Engineer: How does a small binder grip a patch of beta strands where exposed tyrosines and aliphatic side chains lie among backbone polar groups and scattered charges? The protein is GldH, a gliding motility lipoprotein from Bacteroidota.

The target sequence, possibly a single domain, is MKRVLPFFALLLLFSCNKNEIFRETLKDFPENRWKTADAQTITIIIEEDIASADINLQFSHVLDPQYTVVPLVVELTSPDGKKEMLYPYLYLKDAENKSLSDCAGDVCDLIIPIKEHVKLAKGNYKLVVKNKFEGPYLPNVLALSVSVAKSK

The starting minibinder, of 81 residues, is QQQRRRRRRRRRRRKRRRPQELMRQFNRKFQEKVEERMKERKSQEDGGPPSIDDFDDDDDEIFNELAREMQEEFQELMRQQ

In silico complex, binder last:
Amino acid sequence: MKRVLPFFALLLLFSCNKNEIFRETLKDFPENRWKTADAQTITIIIEEDIASADINLQFSHVLDPQYTVVPLVVELTSPDGKKEMLYPYLYLKDAENKSLSDCAGDVCDLIIPIKEHVKLAKGNYKLVVKNKFEGPYLPNVLALSVSVAKSK
Amino acid sequence: QQQRRRRRRRRRRRKRRRPQELMRQFNRKFQEKVEERMKERKSQEDGGPPSIDDFDDDDDEIFNELAREMQEEFQELMRQQ
């Protein structure tokens, strides 16, 4: 503990995302499958009012997925109970079948904004996500992350 | 002549739009199309605001049709890049 503490503090100083205030990653995708019936739920914790914030989704998948796009449905519930429906669309490949994801080896990440420059009140936001892939499950899924950062 | 070369180079740069910018534009367009269709459907039915649990088989069919149309449009625009 005592010898790790200074090293851990130095590692925190090398973080590249100074404006990120929340991140959670869901990795429970047995056989790399995200069933269309399975909702993914994240509780976003906002510790103080934020005048302008960006909420992003990060979709992690296996290299060369069997699809080019993935429609999503997102329900965002504010601390006061107000609900908003969002319909993000993941674009994984261009017209030449080249990856739009950022790949390192067999792991690819695609980041899309779902809300930009929004005021966030202090409190808990509930984010529920389903994929609307045409089939019983979306294959090649590794993780789904949500991040919140103060807007630049 | 130099000005013509500069105009050609700027025209080529404008044609090479970044894929992330196009994805944002299409995401906004898709969001608007789905919202419009869901509002029209819900206004014809006795129901409250949409929720993730209110997606029935008819909603899925409408959503999938819109998603396929947007996919074709996105791929066509990306070919022009």

Analyst: It has to cover the greasy surface without stranding the polar groups. This design meets the site with two helices and the loop between them. Every structure and outcome here is computed, and none has experimental support.

Engineer: What happens with F30->W in the binder's first helix, together with F55->G in its loop?

Analyst: The mutant ranks lower than the start. W30 keeps the phenylalanine's contacts with target Y87 and Y89 and adds a hydrogen bond to the Y87 backbone. Glycine, though, gives up the hold F55 has on target V73, Y87 and K132. Losing that ring is the likelier cost, but the two effects aren't separated.

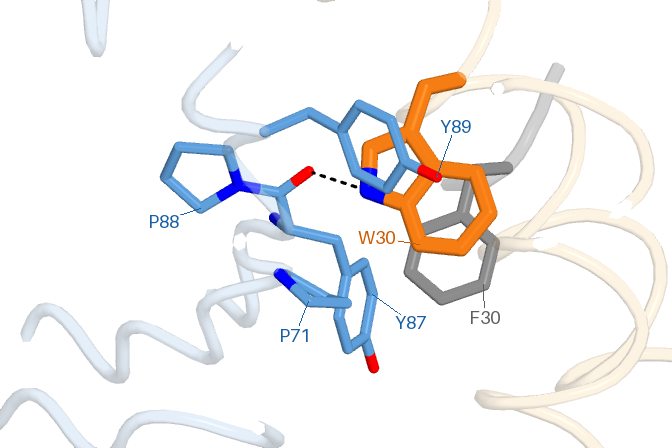
F30->W beside target P71, Y87, P88 and Y89, with the old side chain gray, the new one orange and target residues blue. Only one of the repeated predictions is pictured each time, with dashes for its possible hydrogen bonds; the text follows the consensus of the predictions, so the two can differ.

Engineer: And A67->M, in the second helix?

Analyst: By the model, it is less likely to bind. Alanine rests against target Y89, with a backbone hydrogen bond to it. Methionine keeps both and reaches target P71, but binder Q71 loses its hydrogen bond to target T68. The extra bulk may disturb how the helix sits.

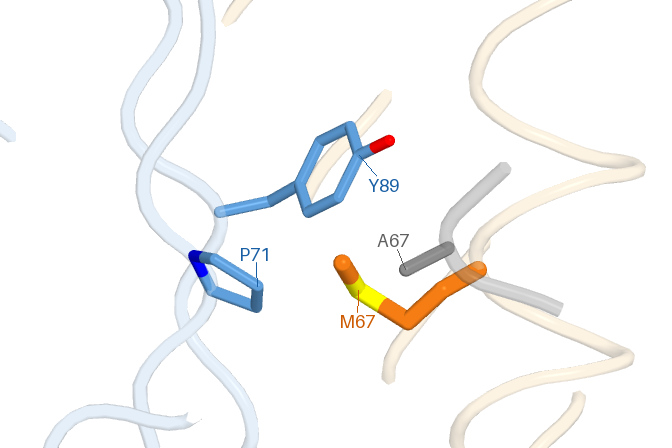
A67->M with target P71 and Y89.

Engineer: What about M23->L, in the first helix?

Analyst: The ranking is about the same. Methionine touches target Y91 and L100, while the shorter, branched leucine reaches only Y91, so the L100 contact seems dispensable here. The start remains the incumbent, the best design so far.

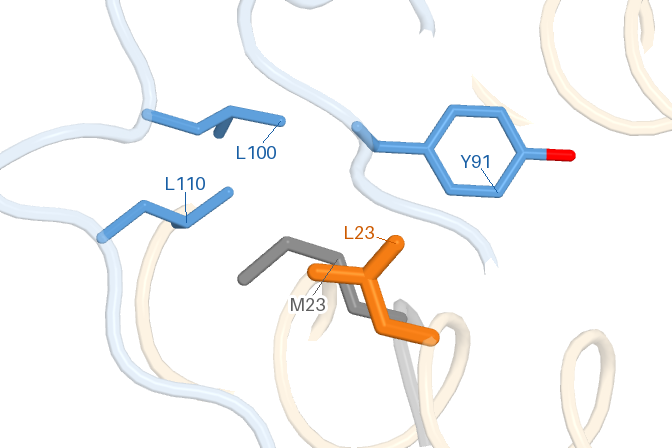
M23->L near target Y91, L100 and L110.

Engineer: Further along that helix, how does Q31->R do?

Analyst: It ranks lower, and the model cannot place the binder with confidence. Glutamine lies against target L86 and Y87 and hydrogen-bonds to the backbone of M85 and Y87. Its amide both donates and accepts hydrogen bonds, whereas the longer arginine only donates, which may suit that strand poorly.

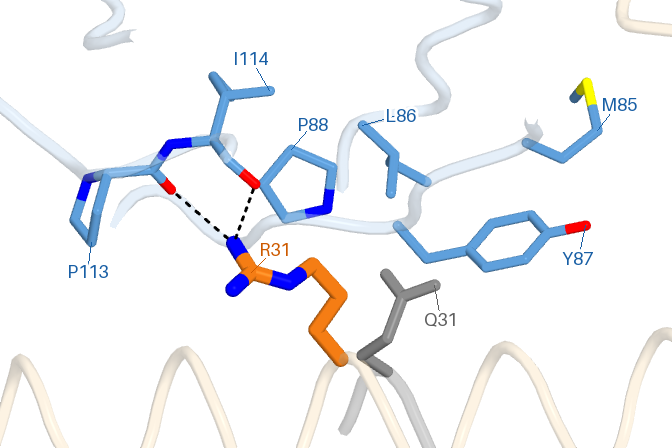
Q31->R among target M85, L86, Y87, P88 and P113.

Engineer: What does F26->V do in the same helix?

Analyst: It leaves the ranking essentially level. Phenylalanine only grazes target Y91, and valine settles against it with no evident benefit. A large ring appears unnecessary here.

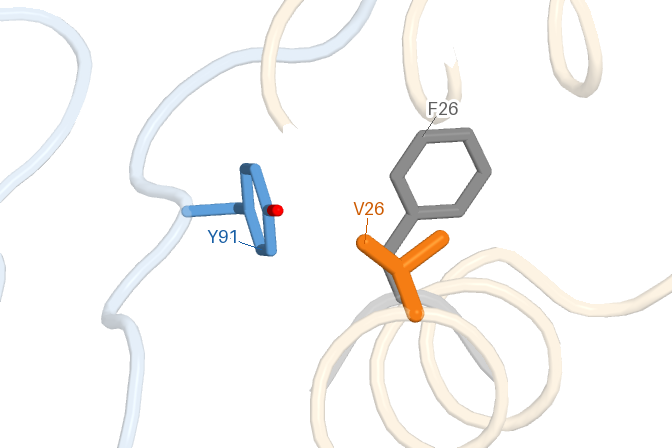
F26->V next to target Y91.

Engineer: Suppose Q31->R is paired with E35->R, a turn away.

Analyst: That mutant is far less likely to bind, by the model, and has no reliable placement. Besides changing the glutamine, it reverses the charge of a residue that skims target M85 and Y87. The drop exceeds that of Q31->R alone, so R35 seems to add harm in this setting, though no contacts can be read to say why.

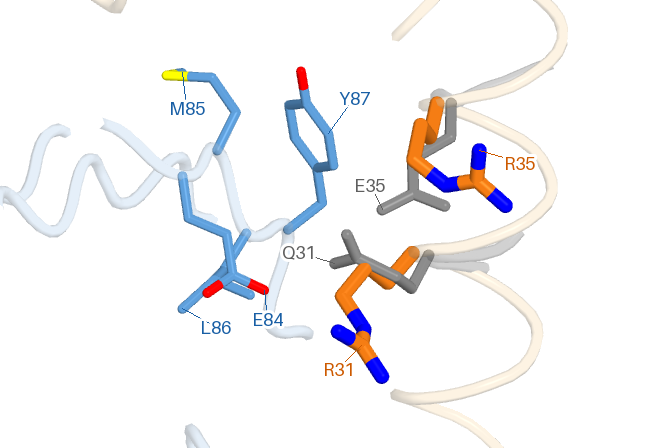
Q31->R and E35->R beside target E84, M85, L86 and Y87.

Engineer: How about F26->Y with F63->S, one in each helix?

Analyst: The pair ranks far lower, and the docking becomes uncertain. F26 is marginal, but F63 fills a patch formed by target P71, V73, Y87 and K132, which a small polar serine could hardly cover. I suspect that loss, without being able to clear the tyrosine.

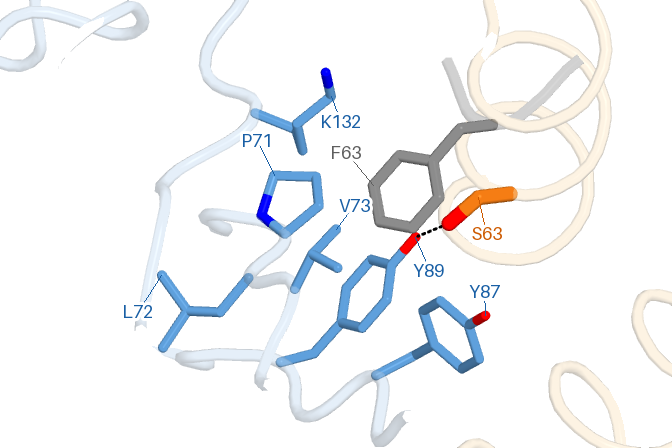
F63->S facing target P71, V73, Y87, Y89 and K132.

Engineer: And F55->Y in the loop, with M78->F late in the second helix?

Analyst: Binding is much less likely, by the model, which finds no trustworthy arrangement. Tyrosine brings a hydroxyl to the ring that meets target V73, Y87 and K132. Phenylalanine puts a rigid ring where flexible methionine meets target D94 and A95. Either could be the misfit.

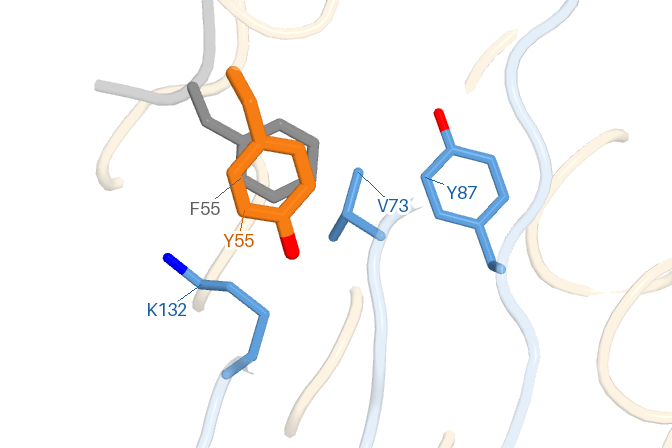
F55->Y with target V73, Y87 and K132.

Engineer: What comes of A67->G in the second helix?

Analyst: It ranks higher and becomes the incumbent. The methyl group's contact with target Y89 goes, while the backbone hydrogen bond stays. Glycine usually costs helix stability, but here it may let the helix sit more comfortably against the tyrosine. Together with the methionine result, that suggests room is tight.

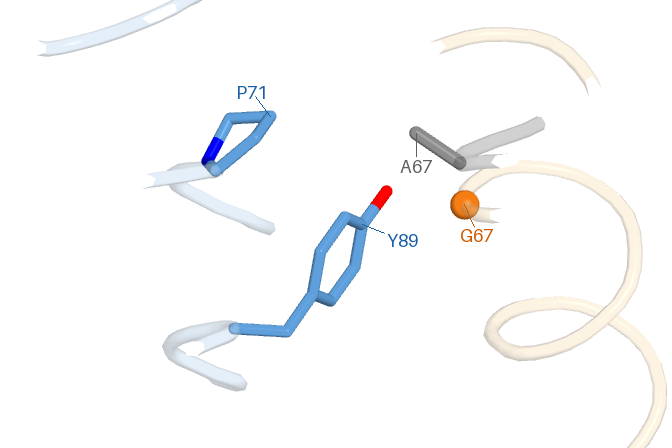
A67->G beside target P71 and Y89.

Engineer: On that background, what about M23->Q and N64->K, one per helix?

Analyst: This mutant is more likely to bind, by the model, and both mutations carry forward. In the incumbent, M23 touches target Y91 and L110. Glutamine drops L110, stays against Y91 and hydrogen-bonds to its backbone, something neither methionine nor leucine can do with its side chain. K64 leans on target E134 as asparagine does, with a complementary charge but no predicted salt bridge. Either or both may help.

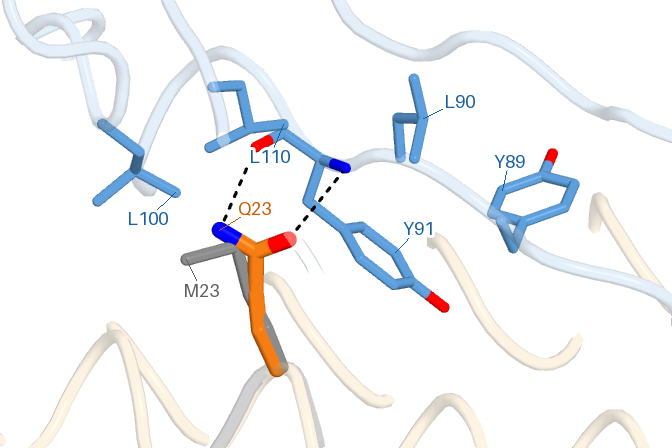
M23->Q among target Y89, L90, Y91, L100 and L110.

Engineer: What does G47->L do in the loop?

Analyst: It ranks higher, so L47 joins the incumbent. Neither glycine nor leucine makes lasting contact with the target, although binder F55 now also reaches target M85. Leucine might restrict the loop's shape, but the contacts don't establish a cause.

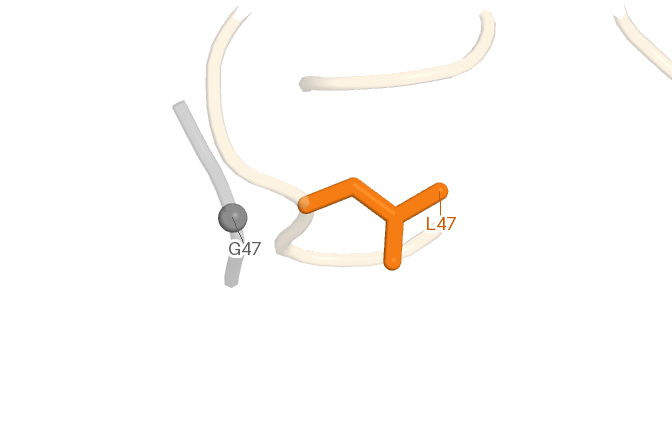
G47->L, with no target residue near enough to draw.

Engineer: Take I52->R in the loop, with F74->L in the second helix.

Analyst: The mutant ranks far lower, and the binder shifts position. Isoleucine nestles among target V73, E75, V128, V129 and K130, with a backbone hydrogen bond to E75, and arginine holds none of this. L74 retains target Y91 but loses L100. New contacts appear along the first helix, while binder Q31 and F55 let go of target Y87. A charge in that largely greasy niche is a plausible culprit, though it isn't tested alone.

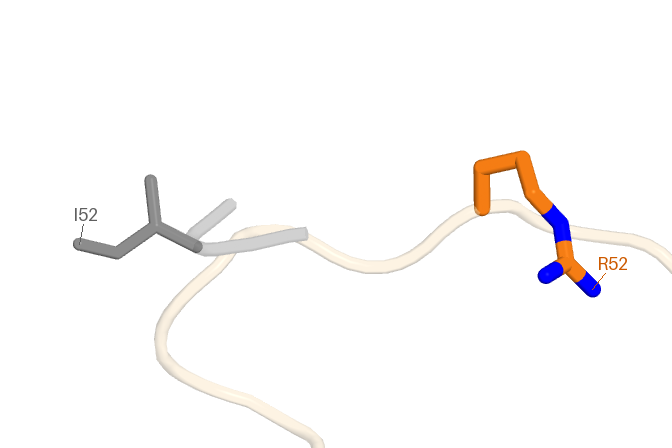
I52->R, with the old binder laid onto the new pose and no target residue near enough to draw.

Engineer: What about the loop mutation F55->T by itself?

Analyst: By the model, it is far less likely to bind. Phenylalanine spans target V73, M85, Y87 and K132, whereas threonine only brushes K132. Binder R68 also loses its salt bridge to target E134, and gains elsewhere, including a salt bridge from binder R16 to target D102, don't compensate. The ring's broad nonpolar surface seems important, consistent with the earlier F55 mutants.

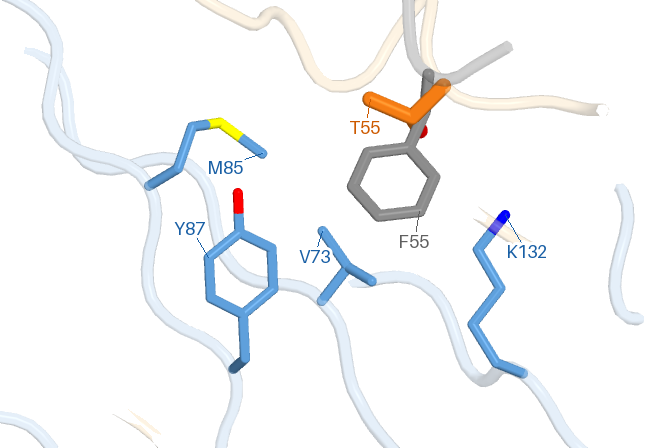
F55->T facing target V73, M85, Y87 and K132.

Engineer: And F63->I, in the second helix?

Analyst: That one ranks lower. Isoleucine keeps target P71 and Y87 but misses V73 and K132, and binder Q31 no longer lies against Y87. Being hydrophobic is apparently not enough, and the patch seems to need the reach of a flat ring, which serine also lacks.

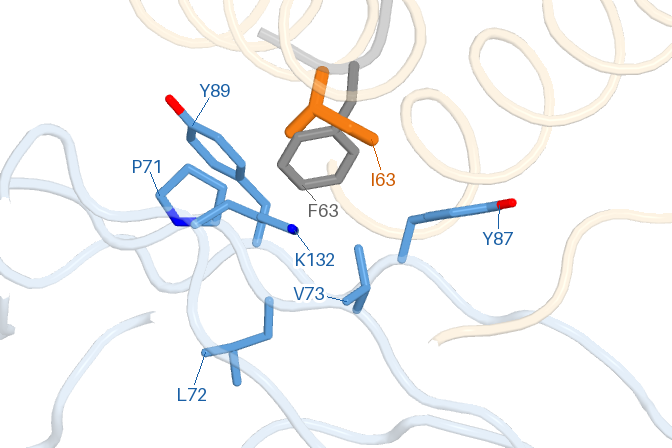
F63->I near target P71, V73, Y87, Y89 and K132.

Engineer: How do R28->K and Q31->Y fare in the first helix?

Analyst: Together they rank far lower. In the incumbent, R28 forms a salt bridge with target E116, which lysine fails to keep despite its charge. Y31 touches target Y87 but loses glutamine's backbone hydrogen bonds and its L86 contact. This fits a need for the amide, as the arginine mutants do, though K28 may share the blame.

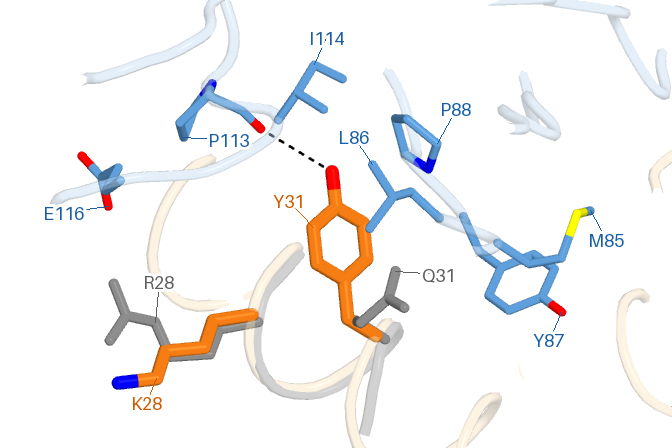
Q31->Y and R28->K with target M85, L86, Y87, P113 and E116.

Engineer: What about shortening an acid in that helix, E35->D?

Analyst: The ranking hardly moves, and the incumbent stays. Both acids sit at the fringe of target M85 and Y87. Elsewhere, binder G67 loses its hydrogen bond to target Y89 and binder R68 its salt bridge to target E134, so neither link appears essential.

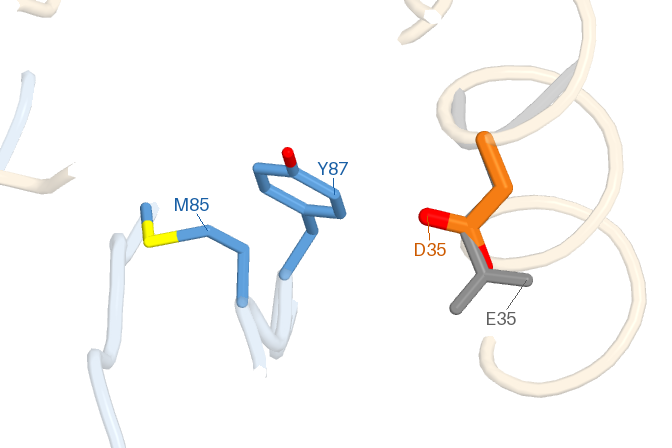
E35->D beside target M85 and Y87.

Engineer: What happens with F74->D and Q75->F, neighbors in the second helix?

Analyst: The model makes this mutant less likely to bind. D74 stays against target Y91 and hydrogen-bonds to it, but gives up L100. F75 meets target Y91, D94 and A95, where glutamine merely skims A95. Binder Q71 swaps its hydrogen bond from target T68 to Y89. The new ring may not make up for an acid in a nonpolar spot, but the effects are entangled.

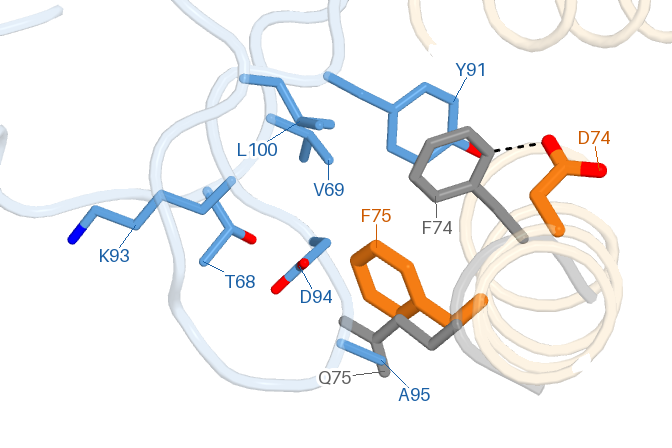
Q75->F and F74->D near target Y91, D94, A95 and L100.

Engineer: And Q71->Y, in the same helix?

Analyst: It ranks lower. Tyrosine preserves glutamine's hydrogen bond to target T68 and contact with V69, and also presses against T68 and Y91. Yet binder F55 loses target M85, and the salt bridge from binder R68 to target E134 goes. Those losses also occur in other mutants, one with no drop, so the contacts don't fully explain this result.

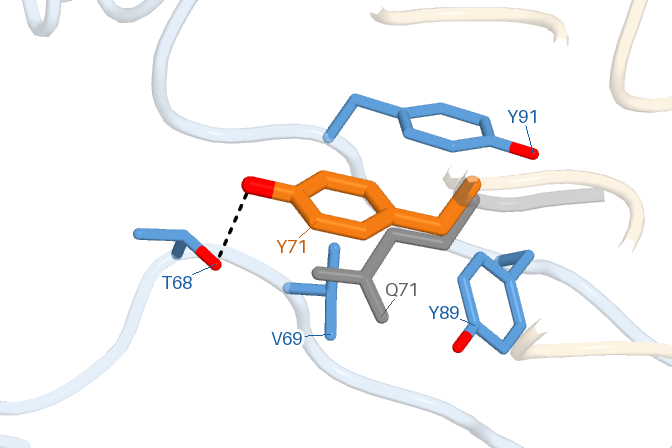
Q71->Y with target T68, V69, Y89 and Y91.

Engineer: Which design comes out best overall?

Analyst: The one carrying M23->Q, G47->L, N64->K and A67->G. It ranks far higher than the start, with a confidently predicted interface.

Its sequence is QQQRRRRRRRRRRRKRRRPQELQRQFNRKFQEKVEERMKERKSQEDLGPPSIDDFDDDDDEIFKELGREMQEEFQELMRQQ

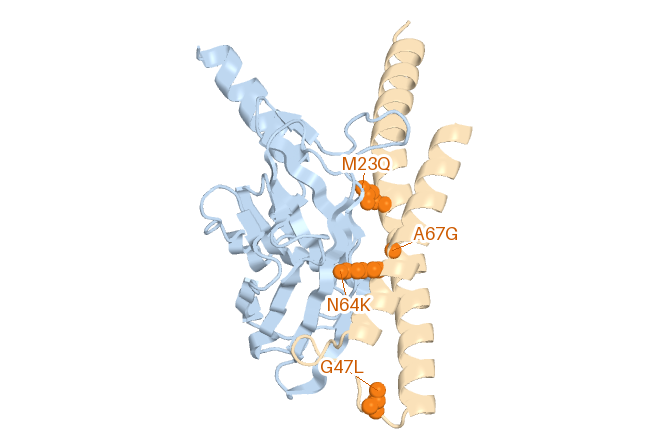
The final complex, with the target pale blue, the binder pale orange and side chains that differ from the start as orange spheres.

Engineer: So what does this target want from a binder?

Analyst: The predictions favor nonpolar cover around target V73 and Y87, with phenylalanine at binder positions 55 and 63. I52 beside the target's valines and F74 against its Y91 and L100 look worth keeping, though they change only in pairs. Along the target's M85 to Y91 stretch, the favored design bonds to the backbone through the amides of binder Q23, N27 and Q31, with the evidence strongest for Q31. Binder R24, R28 and D60 supply salt bridges to target E116 and K132.

The predictions also prefer glycine at binder position 67 and, for unclear reasons, leucine at 47, while tolerating valine at 26 and aspartate at 35. They argue against extra bulk at 67, tyrosine at 71, arginine at 31, and giving up the rings at 55 and 63.